# Fitting a minibinder around a transposase tryptophan

A tryptophan on one of the target's helices offers a broad, flat ring to anything that docks beside it. The target is a transposase from Lactobacillales, possibly just one domain of it, and its partner here is a 94-residue minibinder.

Target sequence: QQIKEADQKIHKIMNRIKTPLLSIPGVGETLAAIILAEIRNVNYFQSPNQILAFAGAEPSIIRSGEMQGNYGHMVKHGSTQLRWALFQAARLCAMYSPAMRAYYQKKRSEGKPYLVALSHVVKKLVRIIYHILKYNDPWSETVIRD

Starting binder: DEDEDLKELVKYLAKKIKKEAEDDDDFGDFDFDDDDFDEDIDLKELFRKLFKFLTKFNLKKFKKQLKKKAKSPKDKEFAEDMKKSFLDQLKALD

A model of the two together, with the target as the first chain:
């Protein structure tokens, strides 16, 4: 009963916020809330790369951490919560968006390890998140295809 | 006004996660008291306290989603990649 009440209140709040993040395939209310809490105001970032750096999710950093067991130790700067949320959003987006799935598979076919290939999806997704938040412009599968 | 809505959103998300964690034996004793929700709690600090449990809870849901999407050999390879990447990040939190 408490879970049902929490879900009802979450739904009311999300209807008031109307964040365009929810338009991203696979991004639900929990993931959107984490991303909003970490980014707060997208205008504090001058480019999508600054969000990526803030999360420590740059592909070059991920490749450096691909050595066995060193991923978490190699990335000690930035928001751990945002980095996790962005990678989870990328995993889910690649599950449900044909364009992002194709982009992931392309990176794999180039020989990139799974975590590095996923980090490129994260980078592309961060550019989209930046645009969506800055212009209040929801996800479009056809725009992302290329 | 949007900051207040976001704080309320996170508060109720945390309550939902706490209740679900208490109902699941896999999480054991959930050390998460009501003081974490009271007054003008910092949104970032709230997520920090919940983060480890949130990721463990999401792992169960994520595995179910992956099962639903793993129909072909290509899908199964993709699903394994996604599962491995999730587990890598979960290990890094320790």
């Amino acid at each position: 009963q408490q879970i049902k009440e929490a879900d009802q209140k979450i739904h009311k709040i999300m209807n008031r916020i109307k964040t365009p993040l929810l338009s991203i395939p696979g991004v639900g209310e929990t993931l959107a809330a984490i991303i909003l809490a970490e980014i707060r105001n997208v205008n504090y970032f001058q480019s999508p790369n600054q969000i990526l750096a803030f999360a420590g999710a740059e592909p070059s950093i991920i490749r450096s951490g691909e050595m066995q067991g060193n991923y978490g130790h190699m990335v000690k700067h930035g928001s751990t919560q945002l980095r996790w949320a962005l990678f989870q959003a990328a995993r889910l987006c690649a599950m449900y968006s044909p364009a992002m799935r194709a982009y992931y598979q392309k990176k794999r076919s180039e020989g990139k390890p799974y975590l590095v290939a996923l980090s490129h999806v994260v980078k592309k997704l961060v550019r989209i998140i930046y645009h969506i938040l800055k212009y209040n412009d929801p996800w479009s599968e056809t725009v992302i295809r290329d | 006004d949007e900051d207040e809505d976001l704080k309320e959103l996170v508060k109720y998300l945390a309550k939902k996660i706490k209740k679900e964690a208490e109902d699941d034996d896999d999480f054991g004793d959930f050390d998460f008291d009501d003081d974490d929700f009271d007054e003008d709690i910092d949104l970032k600090e709230l997520f920090r306290k919940l983060f480890k449990f949130l990721t463990k809870f999401n792992l169960k849901k994520f595995k179910k989603q992956l099962k639903k999407k793993a129909k072909s050999p290509k899908d199964k390879e993709f699903a394994e990649d996604m599962k491995k990447s999730f587990l890598d990040q979960l290990k890094a939190l320790d």

The tryptophan is Trp84. The binder's third and fourth helices meet around it and extend toward target Met95 and Tyr114, while its first helix lies along target Ile10 and Ile13. All structures here are modelled, so every effect on binding is a prediction, not a measurement. Each step makes one or two replacements in the parent, the best binder so far.

## What does phenylalanine in place of Lys69 do?

The modelled interface improves. On the third helix, Lys69 rests against target Met95 and Tyr96, whereas phenylalanine meets Met95 and Arg101. A neutral ring plausibly suits methionine and arginine better than a positive charge does. Binder Asn58 also gains a hydrogen bond to target Gln88, though binder Asp75 loses its salt bridge to Arg101. Phe69 is carried forward.

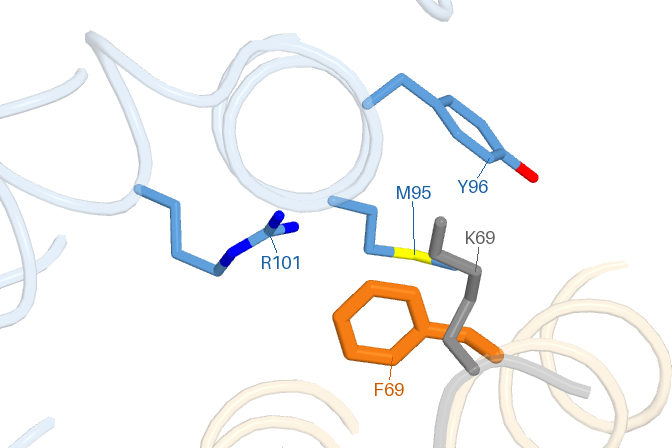
Phenylalanine (orange) in place of Lys69 (gray), with target Met95, Tyr96 and Arg101 in blue. Here and below, any dashes link polar atoms that lie close in one sampled model; some don't hold up in repeat predictions, and the text doesn't count them.

## How does methionine in place of Phe86 fare?

Predicted affinity is about the same. Phe86, on the fourth helix, touches target Trp84, Gln88 and Arg91, and methionine keeps only Arg91. Gains elsewhere, including a hydrogen bond from binder Gln65 to target Tyr96, may compensate. The parent keeps Phe86.

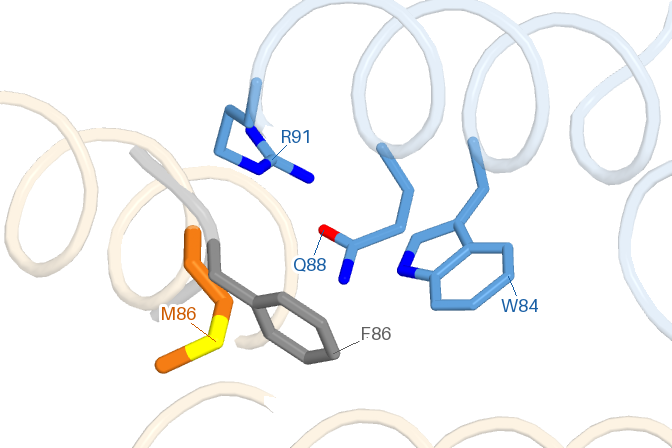
Methionine in place of Phe86, beside target Trp84, Gln88 and Arg91.

## What happens with tryptophan in place of Phe62?

The modelled interface deteriorates. From the third helix, Phe62 nestles among target Gln88, Arg91, Leu92 and Met95. Tryptophan loses Met95 despite being larger, which suggests that shape matters more here than bulk.

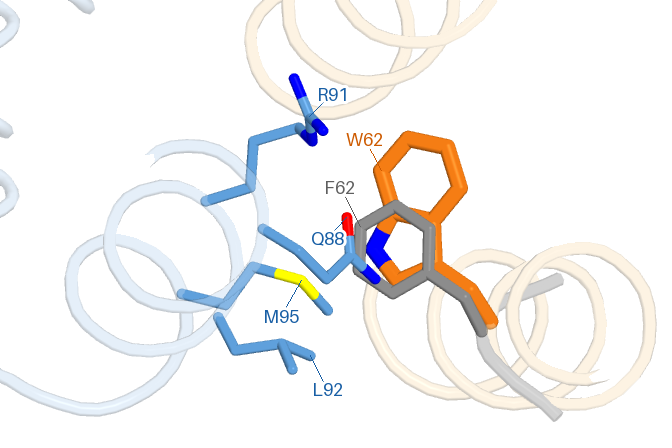
Tryptophan in place of Phe62, among target Gln88, Arg91, Leu92 and Met95.

## What about aspartate in place of Tyr12?

Predicted affinity is lower. Tyr12, on the first helix, covers target Lys9, Ile10 and Ile13. Aspartate no longer reaches Ile13 and forms no salt bridge with Lys9, so it probably brings an unpaired charge to a largely nonpolar patch.

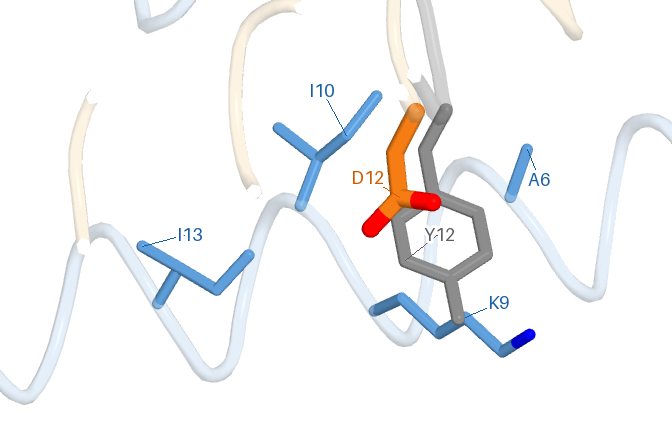
Aspartate in place of Tyr12, with target Ala6, Lys9, Ile10 and Ile13.

## What does glutamate in place of Phe51 change?

This step lowers predicted affinity. The third helix's Phe51 lies against target Thr80, Gln81 and Trp84. Glutamate only grazes Thr80 and Gln81 and leaves the tryptophan, so a flexible acid seems a poor substitute for the ring.

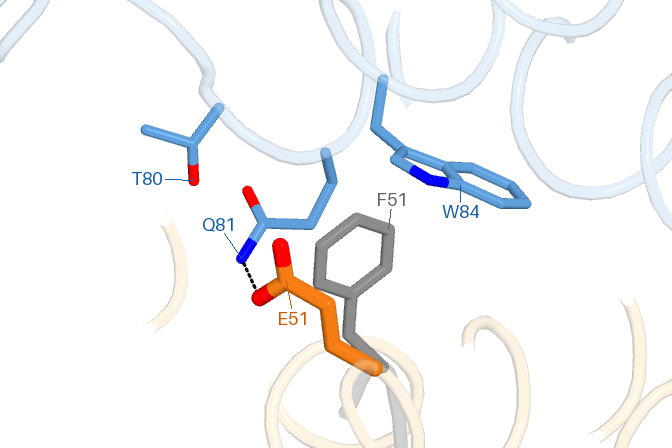
Glutamate in place of Phe51, near target Thr80, Gln81 and Trp84.

## How do leucine in place of Ser85 and methionine in place of Gln89 fare?

The modelled interface deteriorates sharply. Both original residues, on the fourth helix, hydrogen-bond to target Arg91. Leucine adds contact with target Leu115 and Leu118, and methionine with Gln88, but those hydrogen bonds disappear. Depriving the arginine of polar partners is a likely cost, though the blame cannot be divided between the replacements.

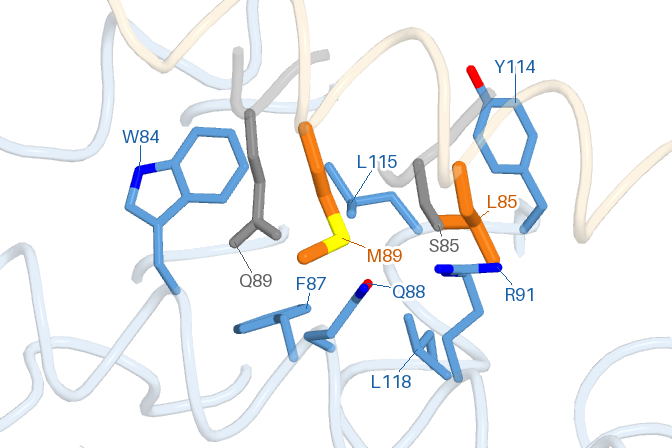
Leucine in place of Ser85 and methionine in place of Gln89, with target residues including Trp84, Arg91 and Tyr114.

## What follows from valine in place of Tyr12 and threonine in place of Met82?

Together they give lower predicted affinity. Valine trades target Ile13 for Ala6. On the fourth helix, threonine gains a hydrogen bond to target Tyr114 but gives up methionine's contact with Tyr104 and Leu118. Lost reach at either position could be responsible.

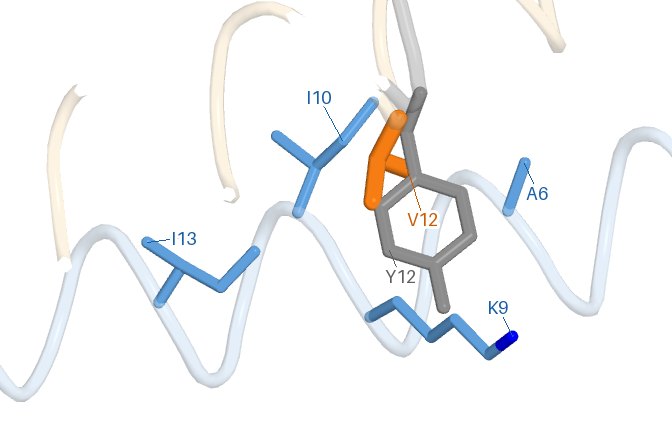
Valine in place of Tyr12, beside target Ala6, Lys9, Ile10 and Ile13.

## What does threonine in place of Phe62 do?

Predicted affinity falls below the parent's. Threonine hydrogen-bonds to target Gln88, but the ring's packing against Arg91, Leu92 and Met95 is gone. The new bond apparently cannot repay that loss.

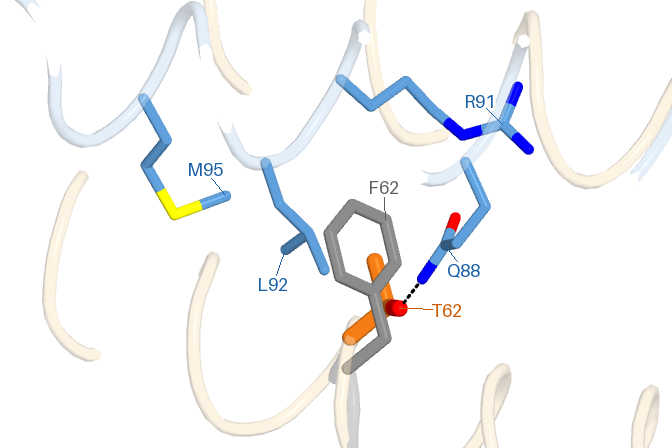
Threonine in place of Phe62, with target Gln88, Arg91, Leu92 and Met95.

## How does asparagine in place of Leu54 turn out?

Predicted affinity is much lower. Leu54, on the third helix, only brushes target Thr30 and Ile34. Asparagine instead touches and hydrogen-bonds to target Trp84, and the binder shifts, losing the salt bridge from its Asp3 to target Arg40. Leucine may help seat the helices, a role its light contacts would conceal.

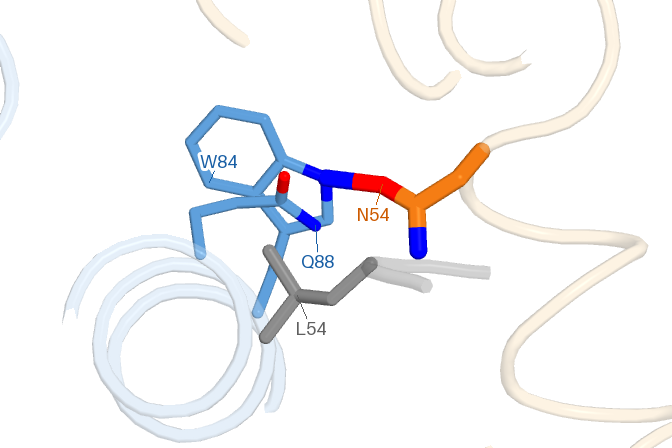
Asparagine in place of Leu54, with the old binder laid onto the new pose, near target Trp84 and Gln88.

## What happens with valine in place of Phe51?

The modelled interface deteriorates. Valine retains target Gln81 and Trp84 but loses Thr80, and binder Asn58 lets go of target Trp84 and Gln88. Taken with the glutamate result, this suggests that the position needs size as well as nonpolar character.

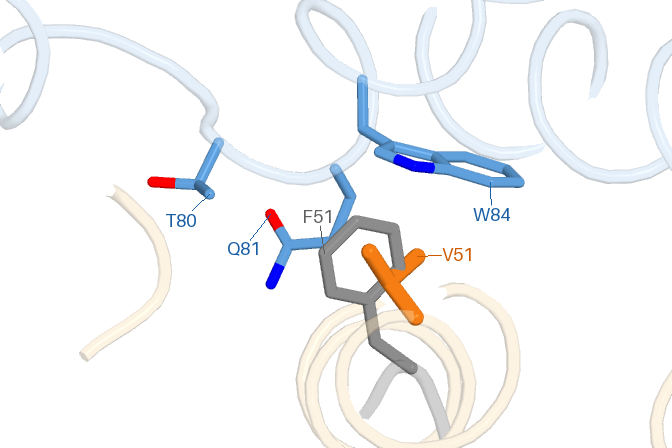
Valine in place of Phe51, beside target Thr80, Gln81 and Trp84.

## What about leucine in place of Phe62 and histidine in place of Phe86?

The pair lowers predicted affinity. Leucine holds on to target Met95 alone, while histidine hydrogen-bonds to target Gln88 and Arg91 but leaves Trp84. The binder also moves, and its Glu8 loses a salt bridge to target Arg16. Either replacement could contribute.

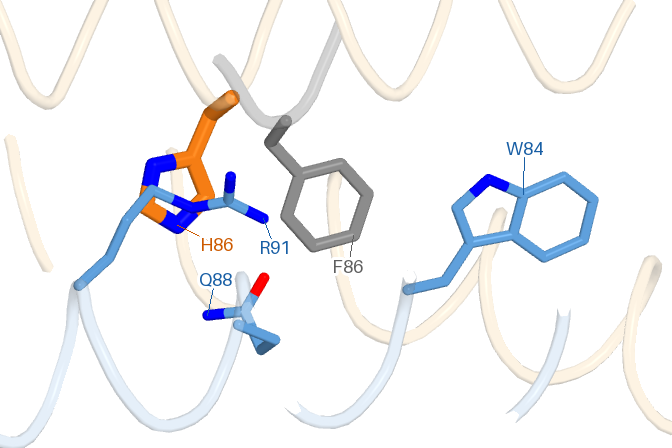
Histidine in place of Phe86, with target Trp84, Gln88 and Arg91.

## What do glutamate in place of Asp81 and arginine in place of Lys84 change?

The modelled interface deteriorates, although both fourth-helix replacements preserve charge. Glutamate keeps the salt bridge to target Arg108 and the hydrogen bond to Tyr104, and arginine still touches target Tyr114. However, position 81 stops packing against Tyr104, and binder Asp88 loses its hydrogen bond to Tyr114. The longer side chains may unsettle a closely fitted network.

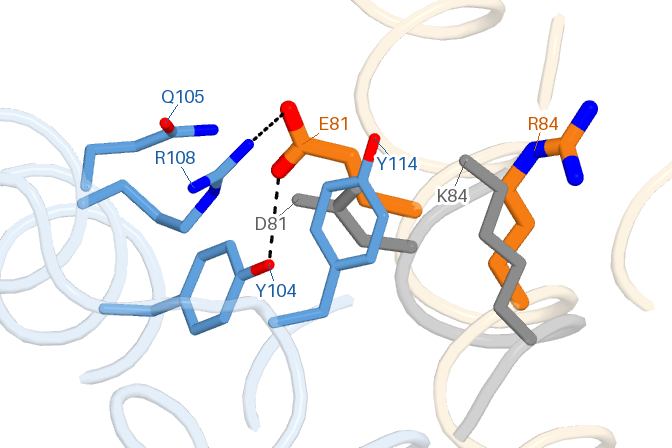
Glutamate in place of Asp81 and arginine in place of Lys84, with target Tyr104, Gln105, Arg108 and Tyr114.

## How does leucine in place of Phe62 fare alone?

Predicted affinity is lower. Leucine merely skims target Gln88, Arg91, Leu92 and Met95, where phenylalanine sits snugly. Larger, polar and aliphatic substitutes have now all fallen short, pointing to a specific fit for the phenyl ring.

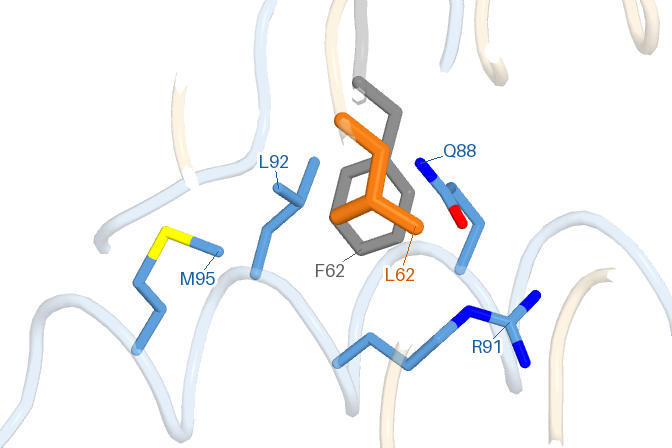
Leucine in place of Phe62, among target Gln88, Arg91, Leu92 and Met95.

## What does alanine in place of Leu54 do?

The modelled interface deteriorates. Leucine's faint contact with target Thr30 and Ile34 gives way to no lasting contact at all. So small a loss hardly explains the result, but as with asparagine, a structural role for leucine would fit.

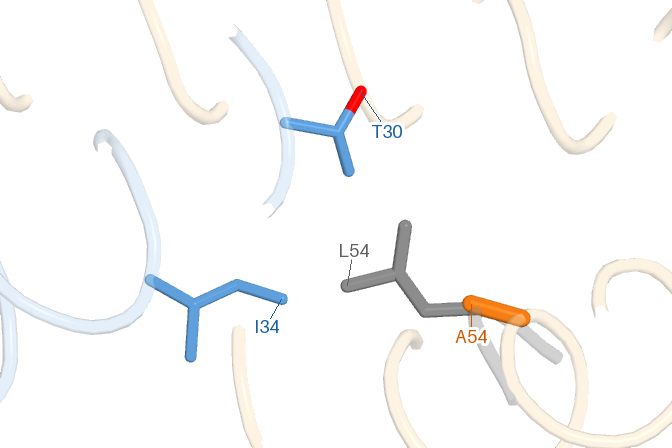
Alanine in place of Leu54, near target Thr30 and Ile34.

## What follows from tyrosine in place of Asp42 and tryptophan in place of Phe78?

Predicted affinity is far lower. Asp42, in a loop, just reaches target Arg40, and tyrosine finds no stable partner. On the fourth helix, tryptophan meets target Ala94, Met95 and Tyr104, as phenylalanine does. Binder Leu43 and Phe47 lose target Ala37, but the contacts do not reveal which replacement is responsible or why the drop is so large.

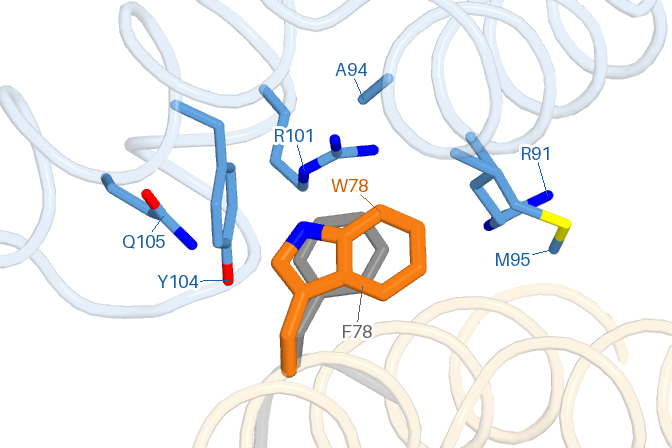
Tryptophan in place of Phe78, with target residues including Ala94, Met95 and Tyr104.

## What about tyrosine in place of Glu2 and histidine in place of Phe86?

Predicted affinity is higher. Early in the first helix, Glu2 scarcely meets target Ile17 and Leu36, whereas tyrosine settles against Ile17 and Arg40 and hydrogen-bonds to the Arg40 backbone. Histidine keeps target Trp84 and Arg91 but drops Gln88. Tyrosine may anchor the end of the helix, though neither replacement is tested alone. Both join the parent.

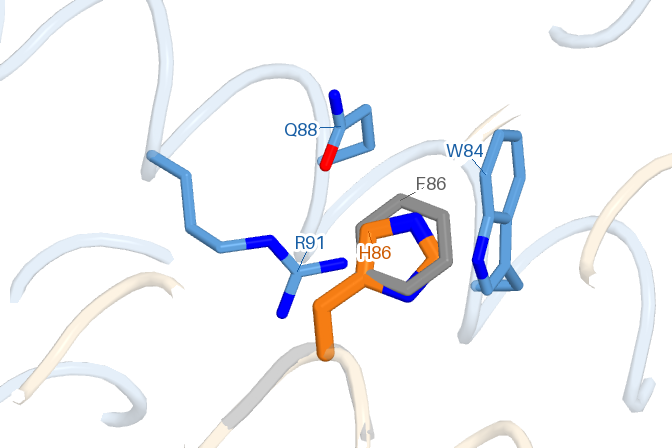
Histidine in place of Phe86, beside target Trp84, Gln88 and Arg91.

## How do alanine in place of Tyr12 and aspartate in place of Lys44 turn out?

Against the new parent, the modelled interface deteriorates. Aspartate removes a positive charge on the third helix near target Arg40, yet makes no lasting contact itself. Alanine still touches target Lys9 and Ile10, while binder Tyr2 loses target Ile17. Removing the Tyr12 ring may outweigh any relief from repulsion, but the effects are not separated.

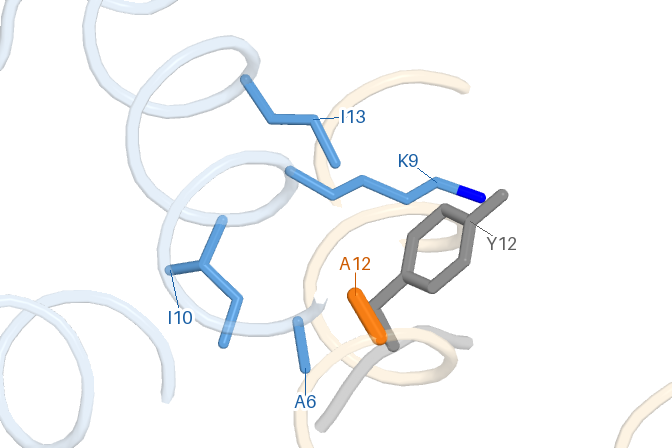
Alanine in place of Tyr12, with target Ala6, Lys9, Ile10 and Ile13.

## The resulting binder

The best design has tyrosine in place of Glu2, phenylalanine in place of Lys69 and histidine in place of Phe86. Its modelled interface improves greatly on the starting one and is predicted with confidence.

Final binder: DYDEDLKELVKYLAKKIKKEAEDDDDFGDFDFDDDDFDEDIDLKELFRKLFKFLTKFNLKKFKKQLKKFAKSPKDKEFAEDMKKSHLDQLKALD

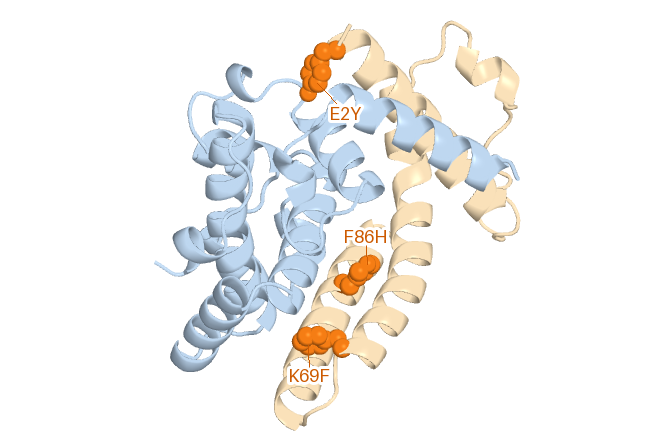
The final complex, with the target pale blue, the binder pale orange and the side chains that differ from the start as orange spheres.

## What does this target want from a binder?

The predictions favor well-fitted aromatic rings: binder Phe51 against target Trp84, and binder Phe62, Phe69 and Phe78 around target Met95. On the first helix, they favor Tyr12 beside target Lys9 and Ile10, and Tyr2 (tested only with His86) against target Ile17 and Arg40. Binder position 86 looks more tolerant, accepting methionine with little change.

They also favor keeping polar partners for polar groups, with binder Ser85 and Gln89 at target Arg91, and binder Asp81 at target Tyr104 and Arg108. That evidence, like the evidence for Phe78, comes from paired replacements.

The models argue against shrinking the rings at binder positions 12, 51 and 62, putting acids at 12 or 51, or enlarging Phe62 to tryptophan. They also favor leaving the nonpolar Leu54 in place, however little of the target it seems to touch.